The target is an HNH endonuclease: MRTKNAKAITKAESAYLGWVKSQPCGVCGQAGPSDAHHIEQGKHFLCIPLCKDCHQGSFNGLHGQARIWSVLKKTELSVLNDTIGAYSR

The starting antibody Fv is: VH: QITLKESGPTLVKPTQTLTLTCTVSGFSHPFYGDNWIRQPPGKALEWLGVIDSSGNTKYNAAFMSRLTITKDNSKNQVVLTMNNMDPVDTATYYCARGELESPLTLKMYWGQGTLVTVSS VL: DIQMTQSPSSLSASVGDRVTITCKASQDVYPFLAWYQQKPGKAPKLLIYDATSRETGVPDRFSGSGYGTDFTFTISSLQPEDIATYFCQQNIKTPLTFGQGTKLEIK

A model of the two together, with the target as the first chain:
């Protein structure tokens, strides 16, 4: 049952996602708006801002060859840590 | 070894549409971007745009209103279309393929270029 | 967009001289900078990739250094055939951007 176990997004989760979309890319720093990339589907606080190139780009993108991620030694979790840090300020 | 060759008209009148074709031959890595780059006489290179191996495009914001890049995988061709040409668009037009040769290394392979003159 | 600012715009030197050209990026490009040679009427020829690596067949007198935003290209002993324009280029992000070029002439 694909929809019967779906949990409604909370106000806190929605606020975080909206803020993430307004942020610079967590990898390259490109000014927002950014894609809100979920590290794990359905976990709305496990979400990081990515520009389209760092998210989906054939060379740099997480879903491509992840070139810029490798260069900067960034992972989804390291970017999440930085994102949470920025949000908590 | 990758070879790229630009073809198309060398003279275009103002307001006309330019269409250039880049034919790519030789072995290539599966992850690449085919770029169009131009050089006005005596001036710096200007990047116009790219179409990647998945068909995604990105254009230089200064040209994007009149610029289209498409590709035909069956013919190994990449096509530049540029509307409303003006004498300031006179330049040598290059196609160039960027390839990831290792996880981090991107190299550009250039065509010979073709001079396009825009004049009455 | 990442601006590439190259210095000098032109340079005149004698055979055997050490030639140095600099390139400054407006944002961190890490090592993802290339140096090209371009002779009149020809396409750019790759000399240096990843800031410091010499392309196959490029003479040892050509070298590159730098990381981040400040890059240097050096010809250790200028030869007559090195008359050309030299460009830097970043390839970390689109739009790809180029230095304005340094025209190198022999005295």
């Amino acid at each position: 049952m694909r929809t019967k176990n779906a949990k409604a997004i909370t106000k806190a989760e929605s606020a975080y996602l909206g803020w993430v979309k307004s942020q610079p890319c967590g990898v390259c720093g490109q000014a927002g708006p950014s894609d809100a990339h979920h590290i794990e589907q359905g976990k709305h606080f496990l979400c990081i801002p990515l520009c389209k190139d760092c998210h989906q780009g054939s060379f740099n993108g997480l879903h491509g060859q992840a070139r810029i991620w490798s260069v900067l030694k960034k992972t989804e979790l390291s970017v999440l840590n930085d994102t949470i840090g920025a949000y908590s300020r | 070894q990758i070879t790229l060759k630009e073809s198309g008209p060398t003279l275009v009148k103002p307001t006309q549409t330019l269409t250039l074709t880049c034919t790519v031959s030789g072995f290539s890595h599966p992850f690449y971007g085919d770029n169009w780059i131009r050089q006005p006489p005596g001036k710096a290179l200007e990047w116009l745009g790219v179409i990647d191996s998945s068909g995604n495009t990105k254009y230089n914001a200064a040209f994007m209103s009149r610029l289209t890049i498409t590709k035909d995988n069956s013919k190994n061709q990449v096509v530049l279309t540029m509307n409303n040409m003006d004498p300031v668009d006179t330049a040598t037009y290059y196609c160039a393929r960027g390839e990831l040769e290792s996880p981090l290394t991107l190299k550009m392979y250039w065509g010979q270029g073709t001079l396009v003159t825009v004049s009455s | 967009d990442i601006q590439m600012t190259q210095s000098p715009s032109s340079l005149s030197a004698s055979v055997g001289d050490r030639v140095t050209i600099t390139c400054k990026a407006s944002q961190d490009v890490y090592p993802f900078l290339a140096w090209y040679q371009q002779k009149p009427g020809k396409a750019p020829k790759l000399l240096i990739y990843d800031a410091t690596s010499r392309e196959t067949g490029v003479p040892d007198r050509f070298s590159g250094s730098g990381y981040g935003t400040d890059f240097t290209f050096t010809i250790s002993s200028l030869q007559p055939e090195d008359i050309a324009t030299y460009f830097c280029q970043q390839n970390i992000k689109t739009p790809l951007t180029f230095g304005q070029g340094t025209k190198l002439e022999i005295k």

All structures and outcomes here come from computational prediction, and none is measured.

The first variant is H:p.Leu106Asp + L:p.Tyr30Ile (H: and L: mark the sequentially numbered heavy and light chains; unprefixed residues are the target's). In the starting design, H:Leu106 rests against Phe59, and L:Tyr30 against Val71 and Leu72. Against this parent, meaning the best design so far, the pair likely loses heavily on predicted binding. No reliable pose emerges. A charge beside Phe59 and a missing ring could each be costly.

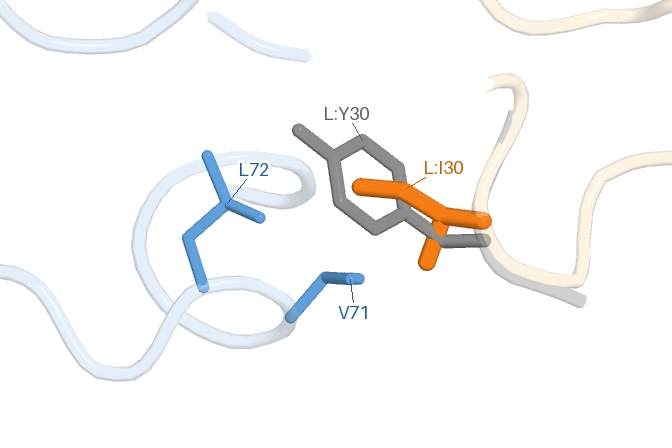
L:p.Tyr30Ile is laid onto the parent's pose near Val71 and Leu72, with the old side chain gray, the new one orange and target residues blue. Dashes in these pictures mark polar contacts in a single prediction; the description keeps to bonds found in a majority of the models.

H:p.Leu106Ile changes the same CDR-H3 neighbor of Phe59. Placed in the parent, it leaves predicted binding about where it was. Isoleucine keeps Phe59 and also reaches Arg67, suggesting that either aliphatic shape fits. The parent keeps leucine.

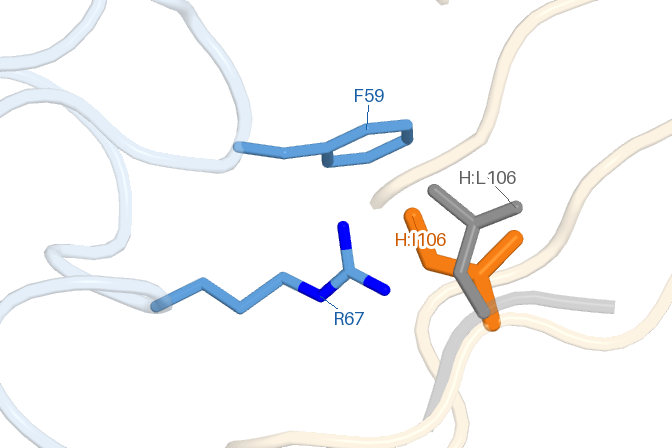
H:p.Leu106Ile is shown with Phe59 and Arg67.

H:p.Phe31Tyr adds a hydroxyl to the CDR-H1 ring lying against Gln65. Modelled binding roughly stays put, and the swap is not kept. Tyrosine makes the same contact, so its hydroxyl seems to add little.

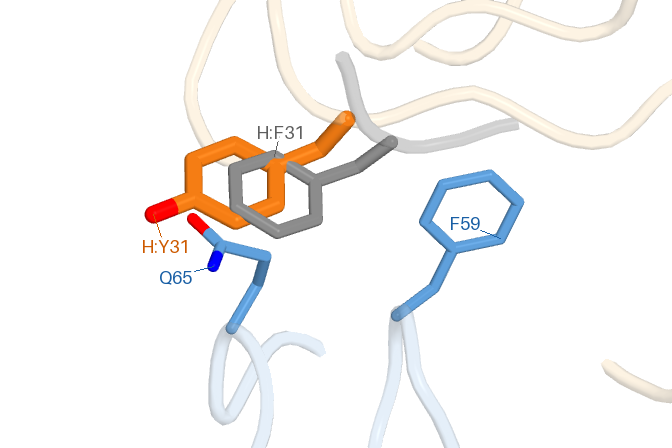
H:p.Phe31Tyr is shown with Phe59 and Gln65.

Next is H:p.Tyr32His + L:p.Ile92Leu. H:Tyr32 in CDR-H1 only grazes Phe59, while L:Ile92 in CDR-L3 touches Ile68 and has a backbone hydrogen bond to Asn60. The predicted binding outlook is likely neutral, and the parent stands. Both new residues preserve these contacts, which may explain the tie, although H:Leu104 loses Arg67 and L:Tyr30 loses Val71.

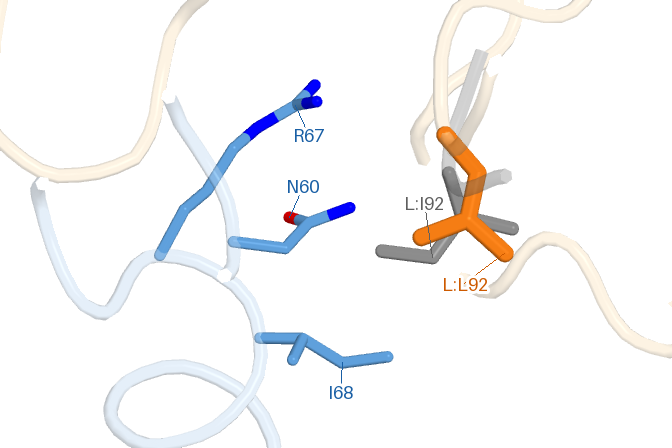
L:p.Ile92Leu is shown with Asn60, Arg67 and Ile68.

H:p.Leu100Phe replaces a CDR-H3 leucine that meets Phe59 and Gln65. The computed verdict is an improved binder, which becomes the parent. The ring keeps both partners and adds Arg67, plausibly because a broad aromatic face suits both phenyl and guanidinium neighbors. The pose also shifts: L:Tyr30 gains Ile68, L:Pro31 gains Val71, and L:Ile92 forms a backbone hydrogen bond to Arg67, while H:Phe31, H:Asp52 and H:Leu104 give up contacts.

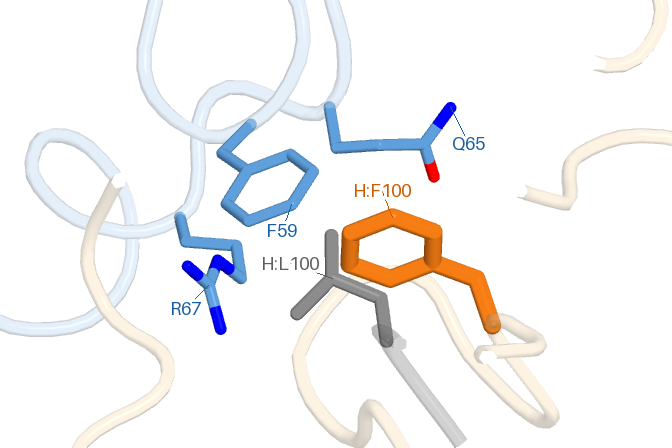
H:p.Leu100Phe is shown with Phe59, Gln65 and Arg67.

L:p.Asn91Gly alters a CDR-L3 residue that hydrogen-bonds to Arg67 through both backbone and side chain. Against the parent, it likely loses on predicted binding by a wide margin. The variant cannot be placed with confidence. Glycine removes the amide and may also loosen the backbone that receives Arg67.

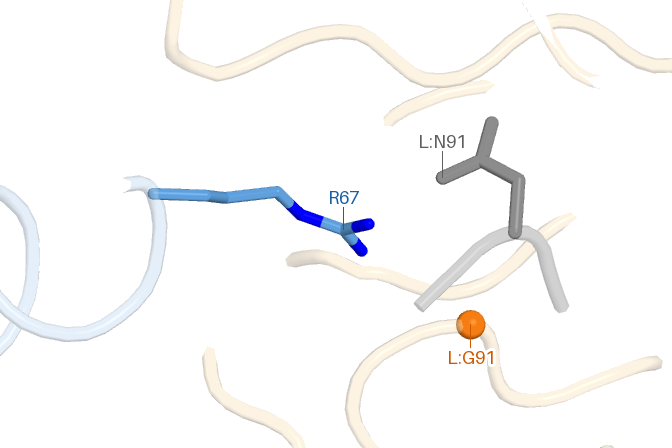
L:p.Asn91Gly is shown with Arg67.

Consider H:p.Asp52Glu + H:p.Leu104Ile. H:Asp52 in CDR-H2 now has no steady partner, and H:Leu104 in CDR-H3 touches Arg67 and Ser70. In the parent, the pair shifts predicted binding favorably, and both swaps are carried forward. Glutamate hydrogen-bonds to Ser58, perhaps through its longer reach, and isoleucine sits against Ser70 and Val71. Elsewhere, H:Phe31 regains Gln65, H:Leu106 reaches Arg67 and L:Thr94 meets Phe59. Neither swap can be credited alone.

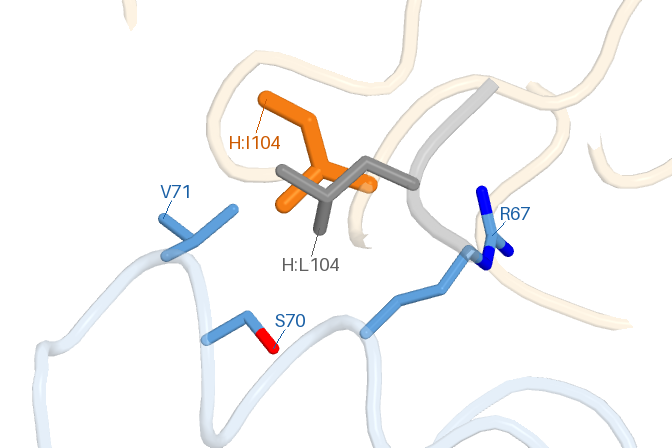
H:p.Leu104Ile is shown with Arg67, Ser70 and Val71.

H:p.Phe100Leu puts leucine back where the ring spans Phe59, Gln65 and Arg67. Predicted binding goes down, so phenylalanine stays. Leucine holds only Gln65, and the recent H:Leu106 and L:Thr94 contacts disappear. This supports the idea that the ring fills a space leucine cannot.

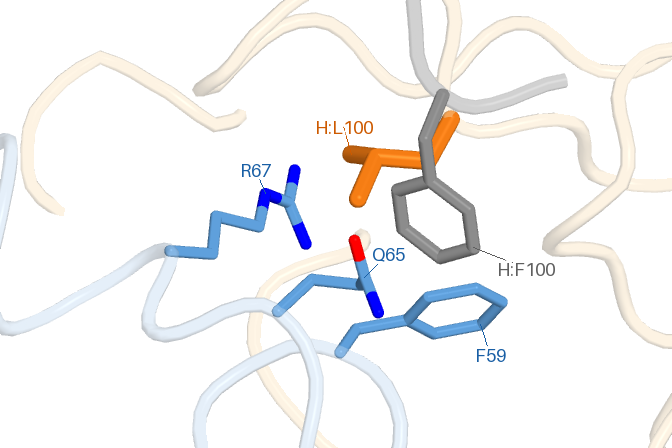
H:p.Phe100Leu is shown with Phe59, Gln65 and Arg67.

H:p.Phe31His + L:p.Pro31Trp changes the first CDR of each chain, where phenylalanine touches Gln65 and proline touches Val71. The predicted binding outlook is strongly negative. Both new residues keep those partners, but H:Ile104 comes away from Ser70 and Val71. Bulky tryptophan may crowd it off the helix, though the more polar histidine could also contribute.

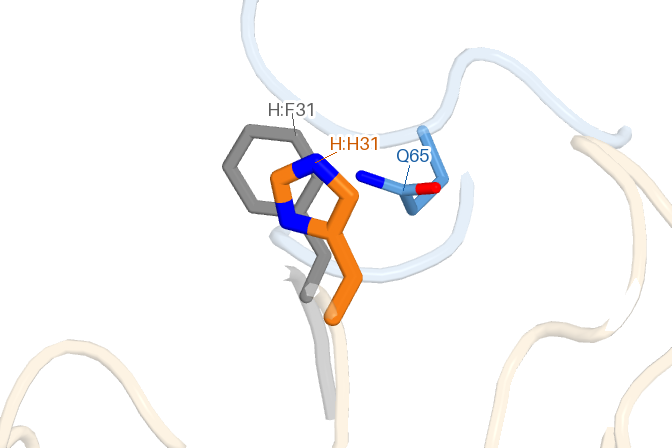
H:p.Phe31His is shown with Gln65.

L:p.Ile92Tyr replaces the isoleucine that leans on Ile68 and makes backbone hydrogen bonds to Asn60 and Arg67. The verdict is a binder predicted to be better, and it becomes the parent. Tyrosine retains both bonds and lies against Asn60 instead of Ile68, where its flat ring may suit the planar amide. In addition, H:Lys58 hydrogen-bonds to Ser58 and L:Lys93 meets Asp53, while H:Leu106 releases Arg67.

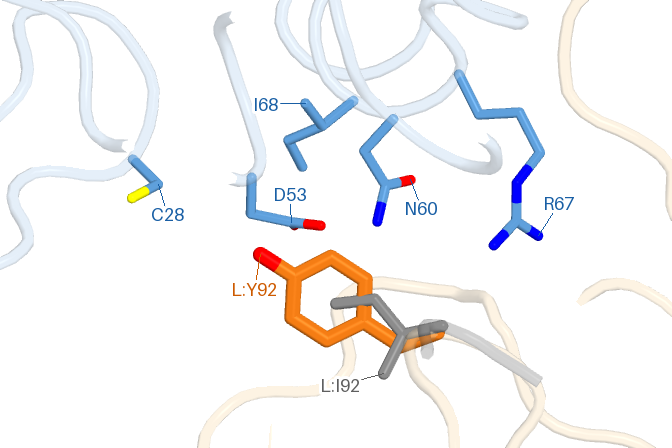
L:p.Ile92Tyr is shown with Asp53, Asn60, Arg67 and Ile68.

L:p.Lys93Trp exchanges that CDR-L3 lysine beside Asp53. Against the parent, it likely loses on modelled binding. Tryptophan still touches Asp53, so the contacts do not explain the drop. A flexible, positive side chain may simply suit an acidic neighbor better.

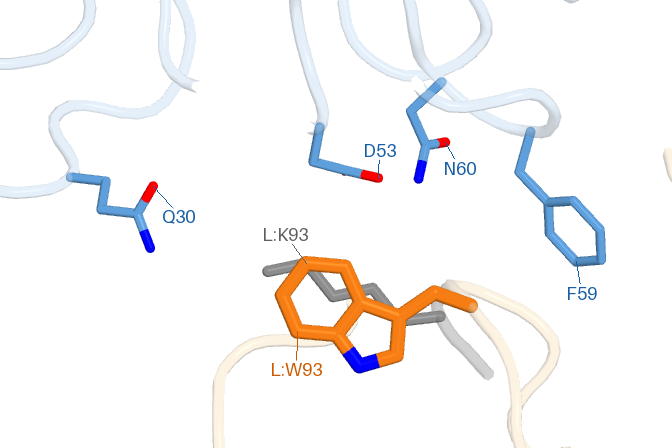
L:p.Lys93Trp is shown with Gln30, Asp53, Phe59 and Asn60.

H:p.Ile104Gly + L:p.Asn91Tyr changes the isoleucine on Ser70 and Val71 together with the asparagine bonded to Arg67. Placed in the parent, the pair shifts expected binding sharply for the worse. Glycine merely brushes Arg67, tyrosine keeps only the backbone bond, and L:Leu96 loses Phe59. Lost helix packing and the missing amide are both plausible causes.

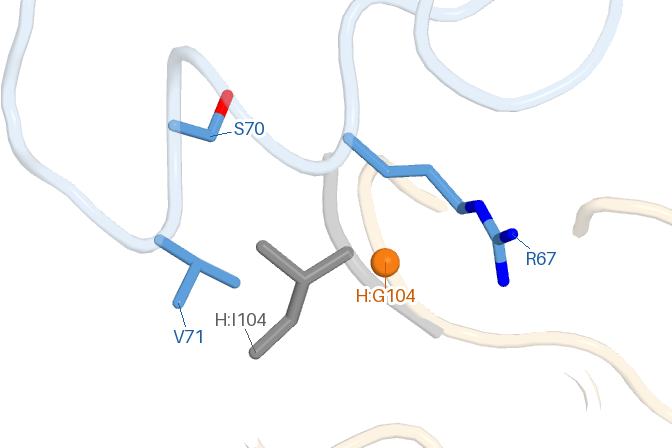
H:p.Ile104Gly is shown with Arg67, Ser70 and Val71.

L:p.Tyr92Arg puts a charge where tyrosine covers Asn60 and has backbone bonds to Asn60 and Arg67. Computed binding falls. Arginine forms a salt bridge with Asp53 but gives up the Asn60 packing and the Arg67 bond, while L:Lys93 loses Asp53. The new ion pair apparently does not repay what it displaces.

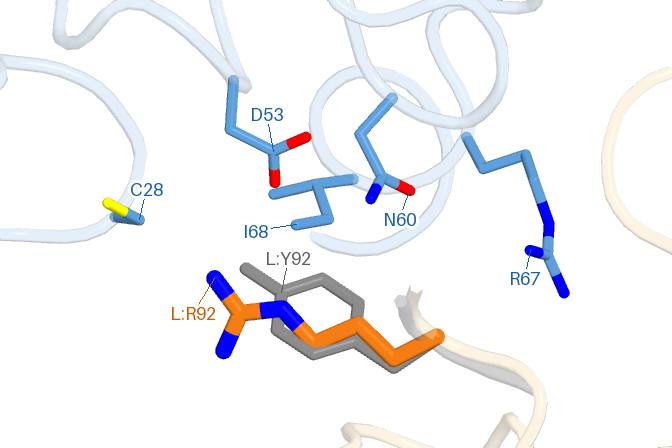
L:p.Tyr92Arg is shown with Asp53, Asn60, Arg67 and Ile68.

L:p.Tyr30Trp + L:p.Phe32Ile alters two CDR-L1 rings: L:Tyr30 lies on Ile68 and Leu72, and L:Phe32 on Arg67, Ile68 and Val71. The modelled outlook for binding is very unfavorable. Tryptophan keeps its partners, but isoleucine reaches only Arg67, and CDR-L3 loses contacts with Arg67 and Phe59. This points toward the L:Phe32 swap, although the pair does not isolate it.

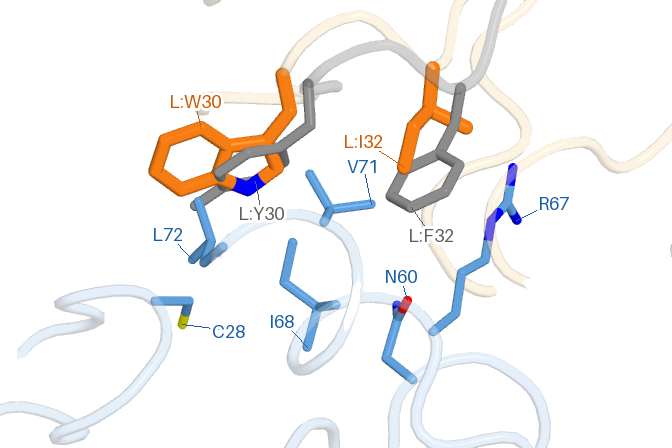
L:p.Tyr30Trp + L:p.Phe32Ile is shown with Arg67, Ile68, Val71 and Leu72.

L:p.Tyr30Met trades the ring on Ile68 and Leu72 for a flexible chain. The predicted verdict is an impaired binder. Methionine touches the same residues, but L:Phe32 loses Ile68 and L:Leu96 loses Phe59, despite gains elsewhere. The rigid ring may hold the surrounding packing in place better.

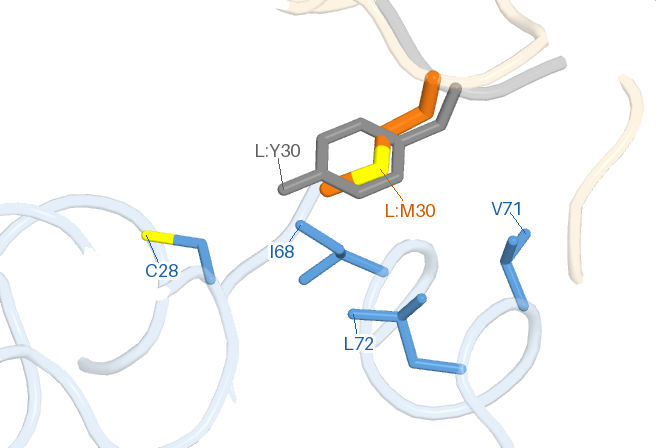
L:p.Tyr30Met is shown with Ile68, Val71 and Leu72.

L:p.Phe32Ala replaces the ring on Arg67, Ile68 and Val71 with a methyl group. Against the parent, it likely loses a great deal of predicted binding. Alanine scarcely reaches Arg67, L:Tyr92 loses its bond to that residue, and L:Thr94 and L:Leu96 leave Phe59. The variant carrying isoleucine here shows the same CDR-L3 losses, suggesting that the ring both covers the helix and supports the neighboring loop.

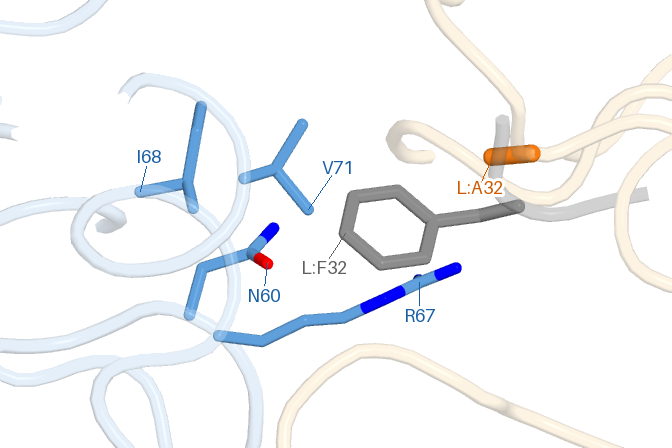
L:p.Phe32Ala is shown with Asn60, Arg67, Ile68 and Val71.

The best design overall carries H:p.Asp52Glu + H:p.Leu100Phe + H:p.Leu104Ile + L:p.Ile92Tyr. It has a confidently modelled interface and is predicted to bind far better than the start.

Its sequence is: VH: QITLKESGPTLVKPTQTLTLTCTVSGFSHPFYGDNWIRQPPGKALEWLGVIESSGNTKYNAAFMSRLTITKDNSKNQVVLTMNNMDPVDTATYYCARGEFESPITLKMYWGQGTLVTVSS VL: DIQMTQSPSSLSASVGDRVTITCKASQDVYPFLAWYQQKPGKAPKLLIYDATSRETGVPDRFSGSGYGTDFTFTISSLQPEDIATYFCQQNYKTPLTFGQGTKLEIK

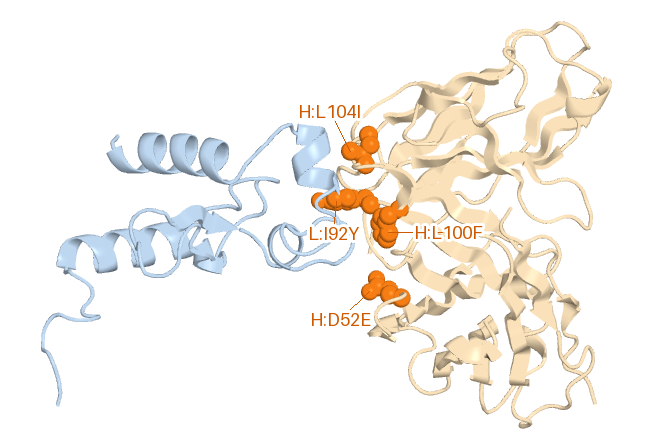
The whole final complex shows the target in pale blue, the binder in pale orange and the side chains that differ from the start as orange spheres.

The predictions favor a binder that surrounds Arg67 while covering the hydrophobic helix face of Ile68, Val71 and Leu72 and the loop residue Phe59. Around Arg67, they favor aromatic rings at H:Phe100 and L:Phe32 and a hydrogen-bonding amide at L:Asn91. Along the helix, they favor a ring at L:Tyr30 and, on the evidence of paired swaps, aliphatic bulk at H:Ile104 and a compact L:Pro31. Against the target's loops, they favor L:Tyr92 on Asn60 and accept leucine or isoleucine at H:106 beside Phe59. Polar partners complete the site, with L:Lys93 near Asp53 and H:Glu52, tried only in a pair, reaching Ser58.

The same predictions argue against shrinking the central rings, removing the L:Asn91 amide, placing tryptophan at L:93, or trading the L:Tyr92 packing for a salt bridge. Less certainly, they also disfavor a negative charge beside Phe59.